# Side-chain replacements in a minibinder against the anti-ECF sigma factor ChrR

The starting design was a helical minibinder of 74 residues, modelled against loops and strands of ChrR, an anti-ECF sigma factor from Gammaproteobacteria.

Target sequence: MLNMDFNQSVSISTHRQSWVTSPMPGVWRKPLAREDAEQGHATSIVRYDPGASFSSHGHPKGEEILVLQGVFSDQTGDYAAGTYFRNPEGFSHAPFSHEGCIILVKLHQFQPDDRAHLTVQTDTASWGGTESVLQRLDLHQHNDEQVFMLKSQADVELDLSNALKGLELFVIEGELFENQQLFSQGCWIRRPRAAHRYRLGPGTRVWIKVNHLS

Starting binder sequence: MTNLQRMQDIFNSIMEMVFAGKLTTRAQIKAKFLADFEEFLKFGPSEEEKKQFNKSMDIFLEAFEKGELMFYRV

Folding the sequences together gives this model.
């Protein structure tokens, strides 16, 4: 059991973690949160060495992936850095990476009636707020649960006050401030609720999930 | 085919057999790994490649015993 008490605040700088060998040669992990059940919750950073692959498989309760670096591929296409996708229960894929990749992975965490199957290439997507220092891209919503990205062109304060049932962030690029504390690229942060001042430095991109913890 | 790819083919095949219920005990799984490792040696793997095989096999067997093997498929 790793970081599965959602009433606890957690912060991890993933750049400070060591890569852990996995049961599959050429696939490495940085664990962030994990249940001890076979179909349980798992959140991790995963690296594919060049040429790494898995045979076809599916995920009970689904899978979310954000590609952080390189290209993640399966039978449906090639997904460069900045791609976010959800693979629901019942979908099978045979993933591989010719050049290698690094991904943020959330396994087995779809709400019971969430069957969303989607892919968003965030580099070519339509971001909201294009005339503003703060832009937003909605990735997914199911009931109160929302997944989105923010990007900033200048120092800007965030309003996350509606995240009353959970807040999770990953700093893709730039700087996030929680009160006076700085979280830079590669930091993963989870809070039971939004209860602090949040601010982005210039040139920041952050992946955010809210209202999924209770 | 590279030796990394040969290792991955072995590990994917054994993982498939486990989830299909064709290999159901640690002893069966280890016997299959050791047989496949013997075949893998014919391709002249480096000492590093042999270490990787054995380390990944040990982790695979531990994950199987704990009922955690599914966490490692992405």

Binder helices 1 and 3 flanked the target's T21–P25 loop, and helix 1 also followed target A52–S55. Helix 4 lay against target R34–A42, while the binder's tail reached target V46, H93 and V105. All structures and binding changes were predicted computationally, and none was measured in the laboratory.

Each step was made from, and compared with, the current lead. Residues belong to the binder unless marked as the target's.

## 1. S56F+E68R

S56 hydrogen-bonded to the backbone of target S22, and E68 formed a salt bridge with target R34. Predicted binding was weaker, and the pair was dropped. F56 touched target T21 and P25 without the hydrogen bond, while R68 paired with target D36 but brought positive charge near target R34. Either change could explain the loss.

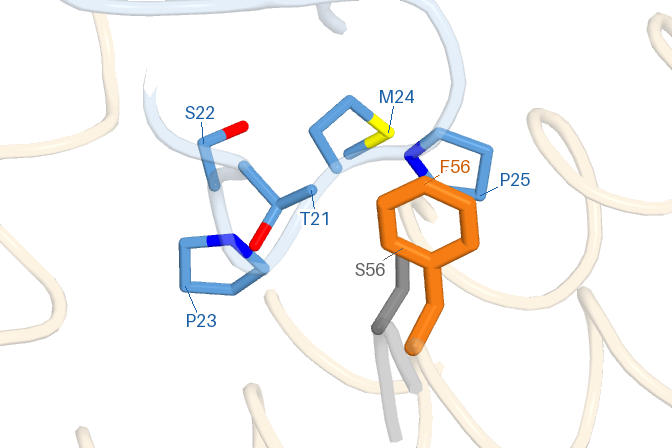
S56F beside target T21–P25, with the old side chain gray, the new one orange and target residues blue. Throughout, dashed lines are the polar contacts of just the one model drawn; a bond that most other predictions lack is treated as absent in the text.

## 2. Q8N

Q8 contacted target M24 and A52 and hydrogen-bonded to the backbones of target P25 and S53. The replacement gave a large predicted gain and became the current lead. N8 kept both bonds, and L4 took over the contact with target A52. The shorter amide probably let helix 1 fit more snugly between the two target loops.

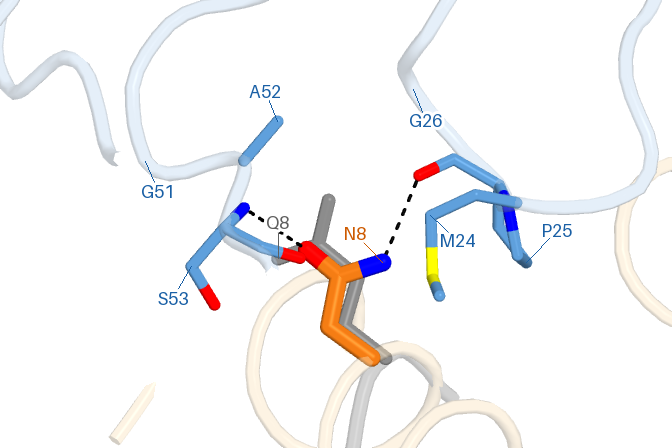
Q8N between target M24–G26 and G51–S53.

## 3. E16L+F71Y

E16 hydrogen-bonded to target S55, and F71 lay against target R34, E35, A37, G40 and A42. The modelled interaction was essentially unchanged, so the current lead stayed. L16 still touched target S55, while Y71 retained only target R34 and A42. The lost contacts appeared dispensable, unless opposing effects cancelled.

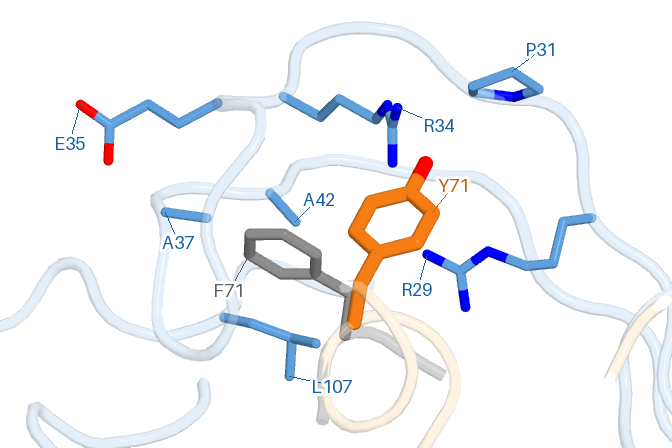
F71Y near target R34, E35, A37 and A42.

## 4. F60I

F60, in helix 3, rested on target P23. By the model, the variant was about as likely to bind, and it was set aside. I60 covered the same proline, suggesting that this nonpolar contact did not require an aromatic ring.

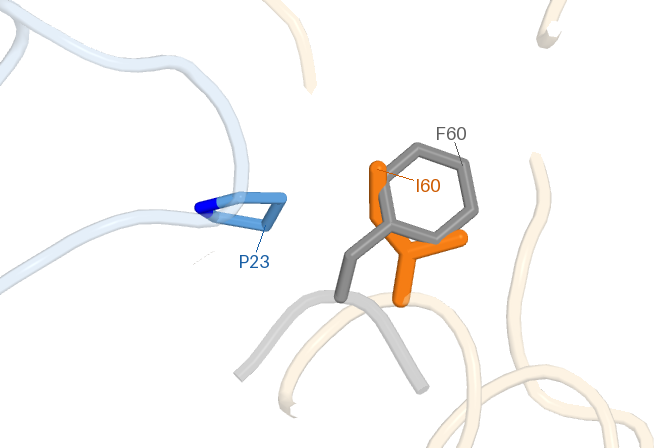
F60I beside target P23.

## 5. Q52H+V74E

Q52 touched target P25, and V74 sat against target V46 and V105. Predicted binding held level, and neither replacement was kept. H52 additionally reached target W28 and the backbone of target G26. E74 gained a salt bridge to target R29 and a hydrogen bond to target Y48. The cost of stripping water from a carboxylate may have offset these additions.

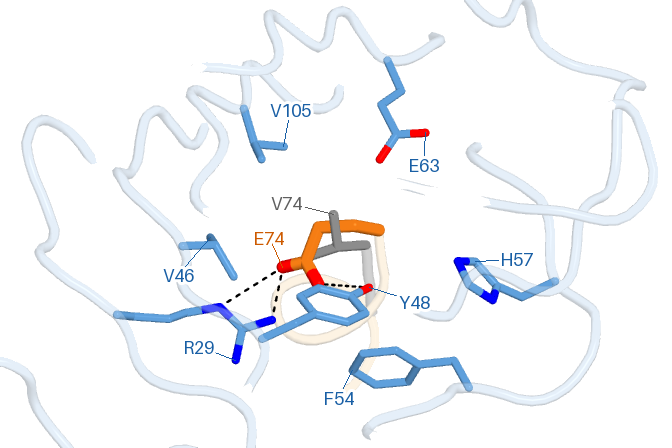
V74E among target R29, V46, Y48 and V105.

## 6. N8V

N8 bridged the backbones of target P25 and S53 and touched target M24. The modelled interaction got weaker, so asparagine stayed. V8 contacted only target S53, and L4 lost target A52. Valine's side chain cannot form hydrogen bonds, which probably accounted for the loss.

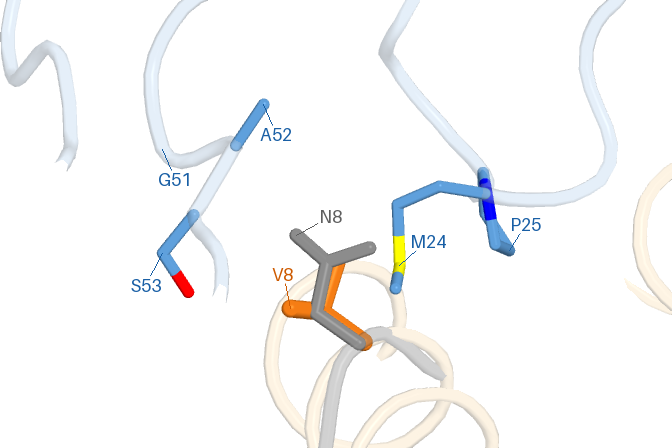
N8V near target M24, P25 and S53.

## 7. N12I

N12, in helix 1, hydrogen-bonded to the backbones of target S53 and S55. The model rated the variant far less likely to bind, and it was discarded. I12 lay against target M24, F54 and S55, but both bonds vanished, as did that from E16 to target S55. Nonpolar contact apparently could not replace the amide's backbone pairing.

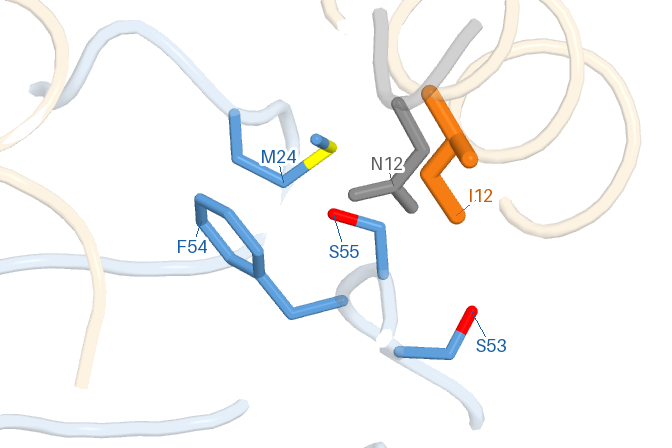
N12I beside target M24 and S53–S55.

## 8. N8D+V74I

N8 linked two target loops, while V74 contacted target V46 and V105. The result was a predicted loss, leaving the current lead in place. D8 lacked the bond to target P25, and I74 extended to target Y48 and F54. Aspartate's lack of an amide donor was a plausible cause, although the larger I74 may have contributed.

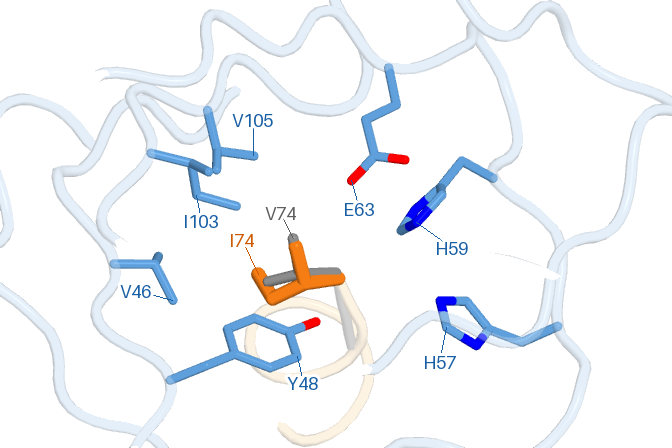
V74I among target V46, Y48, I103 and V105.

## 9. K55D+I59A

In helix 3, K55 touched target T21, and I59 spanned target T21–P23. Predicted binding was stronger, and both replacements entered the current lead. D55 only grazed target T21, A59 kept target S22 and P23, and F71 gained target E38. The contacts did not clearly explain the gain, and neither replacement was tested alone.

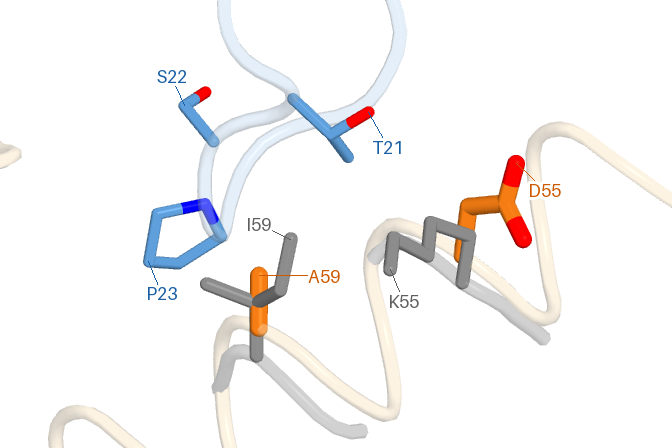
K55D+I59A beside target T21–P23.

## 10. R26K+F71Q+R73M+V74P

R26, in helix 2, had no lasting target contact. F71 lay along target R34–A42, R73 touched target F54 and H57, and V74 met target V46 and V105. The modelled interaction grew stronger, and all four were carried forward.

Q71 hydrogen-bonded to the backbones of target E35 and A37. The M73 backbone bonded to target H57 and H59, P74 rested on target F54 and V105, and K26 remained uninvolved. G67 and L69 also gained backbone bonds to target E38. Better polar pairing and a proline-stiffened tail may have helped, but individual contributions could not be separated.

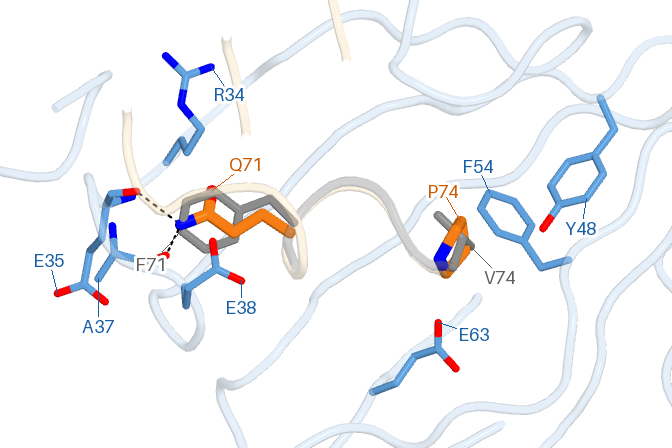
F71Q+V74P with target R34, E35, A37, Y48 and F54.

## 11. S56N

S56 bonded to the backbone of target S22 and touched target P25. There was no appreciable predicted change, and serine remained. N56 preserved that bond and added one to the backbone of target M24, while Q52 and A59 lost their proline contacts. Either small polar residue seemed to suit the site.

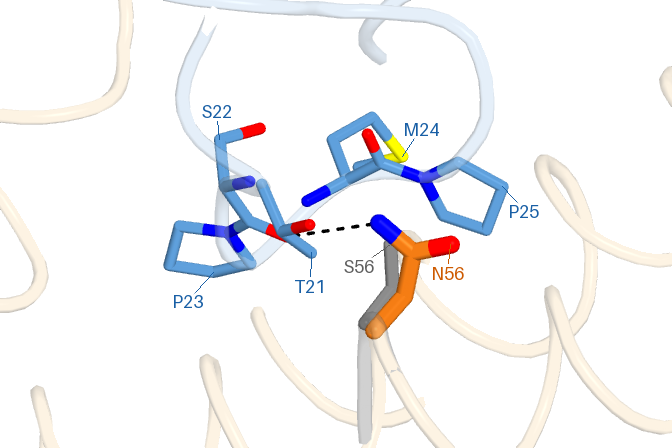
S56N along target T21–P25.

## 12. N12Y

N12 paired with the backbones of target S53 and S55 and touched target F54. A large predicted loss followed, and tyrosine was rejected. Y12 leaned on target S55 and H57 without either bond, and E16 again lost its bond to target S55. As with isoleucine, the missing amide was the likely cause.

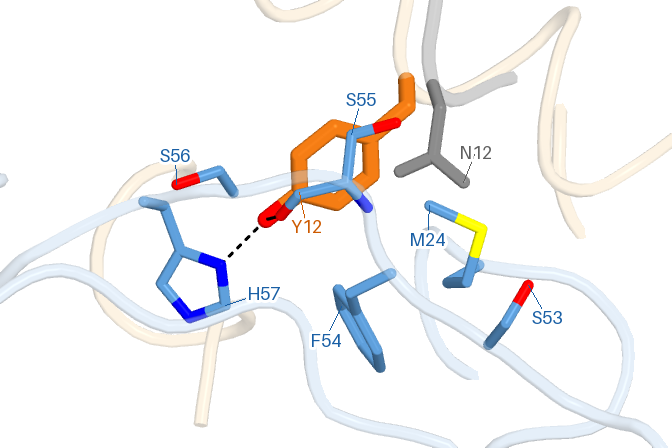
N12Y beside target M24 and S53–H57.

## 13. S56W+Q71W

Both original side chains bonded to target backbone, S56 at target S22 and Q71 at target E35 and A37. Predicted binding was much weaker, so the current lead stood. W56 bonded to target T21 and covered target M24, P25 and W28, while W71 touched target R34 and A42. Added bulk and the loss of those backbone bonds probably hurt, at one site or both.

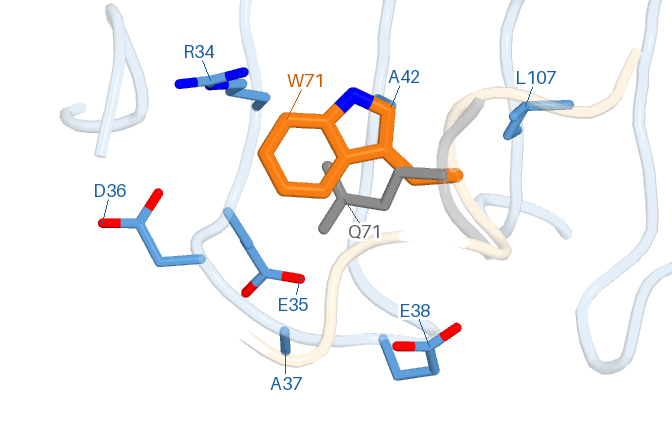
Q71W near target R34–E38 and A42.

## 14. E16D+Q52M

E16 hydrogen-bonded to target S55, and Q52 rested on target P25. The modelled interaction stayed about the same, and the pair was not adopted. D16 and M52 reproduced those contacts, suggesting that both positions were tolerant.

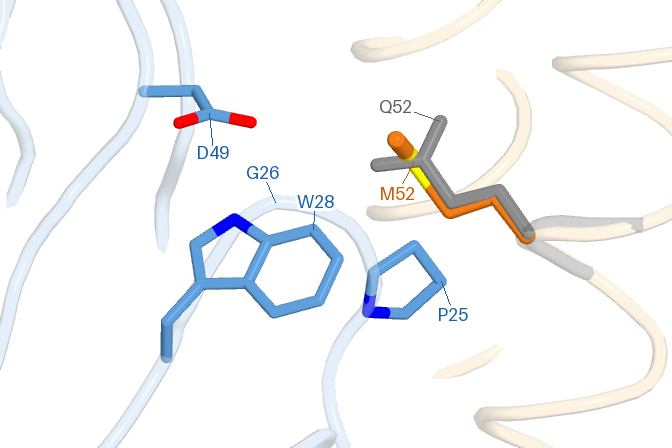
Q52M near target P25, G26 and W28.

## 15. E16D+A59V

E16 bonded to target S55, while A59 touched target S22 and P23. The model found binding about equally likely, and the current lead was retained. D16 kept the bond, and V59 also reached target T21, a contact that apparently added little.

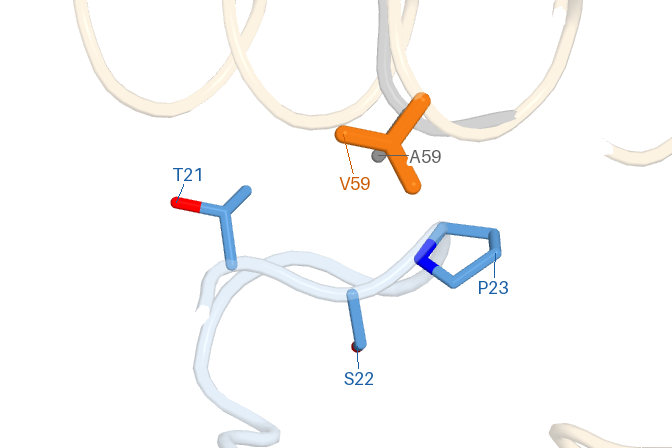
A59V beside target T21–P23.

## The final design and what the predictions favor

The best design came from step 10 and carried Q8N+R26K+K55D+I59A+F71Q+R73M+V74P. By the model, it was far more likely to bind than the start, and its interface was predicted with confidence.

Final binder sequence: MTNLQRMNDIFNSIMEMVFAGKLTTKAQIKAKFLADFEEFLKFGPSEEEKKQFNDSMDAFLEAFEKGELMQYMP

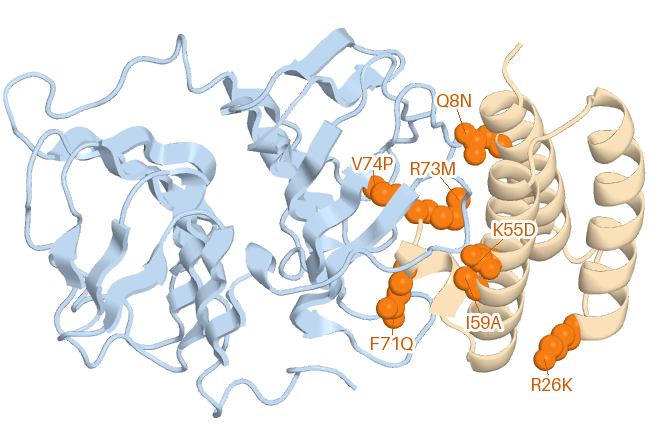
The final complex, with the target pale blue, the binder pale orange and side chains differing from the start as orange spheres.

Against ChrR, the predictions favor compact polar side chains that hydrogen-bond to loop backbone. The clearest cases are asparagine at 8, bridging target P25 and S53, and asparagine at 12, pairing with target S53 and S55. Serine or asparagine at 56 and glutamine at 71 fit the same pattern, with less direct support. Around these, L4, M7, F11 and F60 provide nonpolar cover for target P23–P25, and E68 pairs with target R34.

D55 with A59, and Q71 with the M73–P74 tail, were favored only as parts of combinations, while positions 16, 52 and 60 tolerated the alternatives tried. The predictions argue against giving up the amide at 8 or 12. From paired replacements, they also caution against aromatic residues at 56, charge reversal at 68 and tryptophan at 71.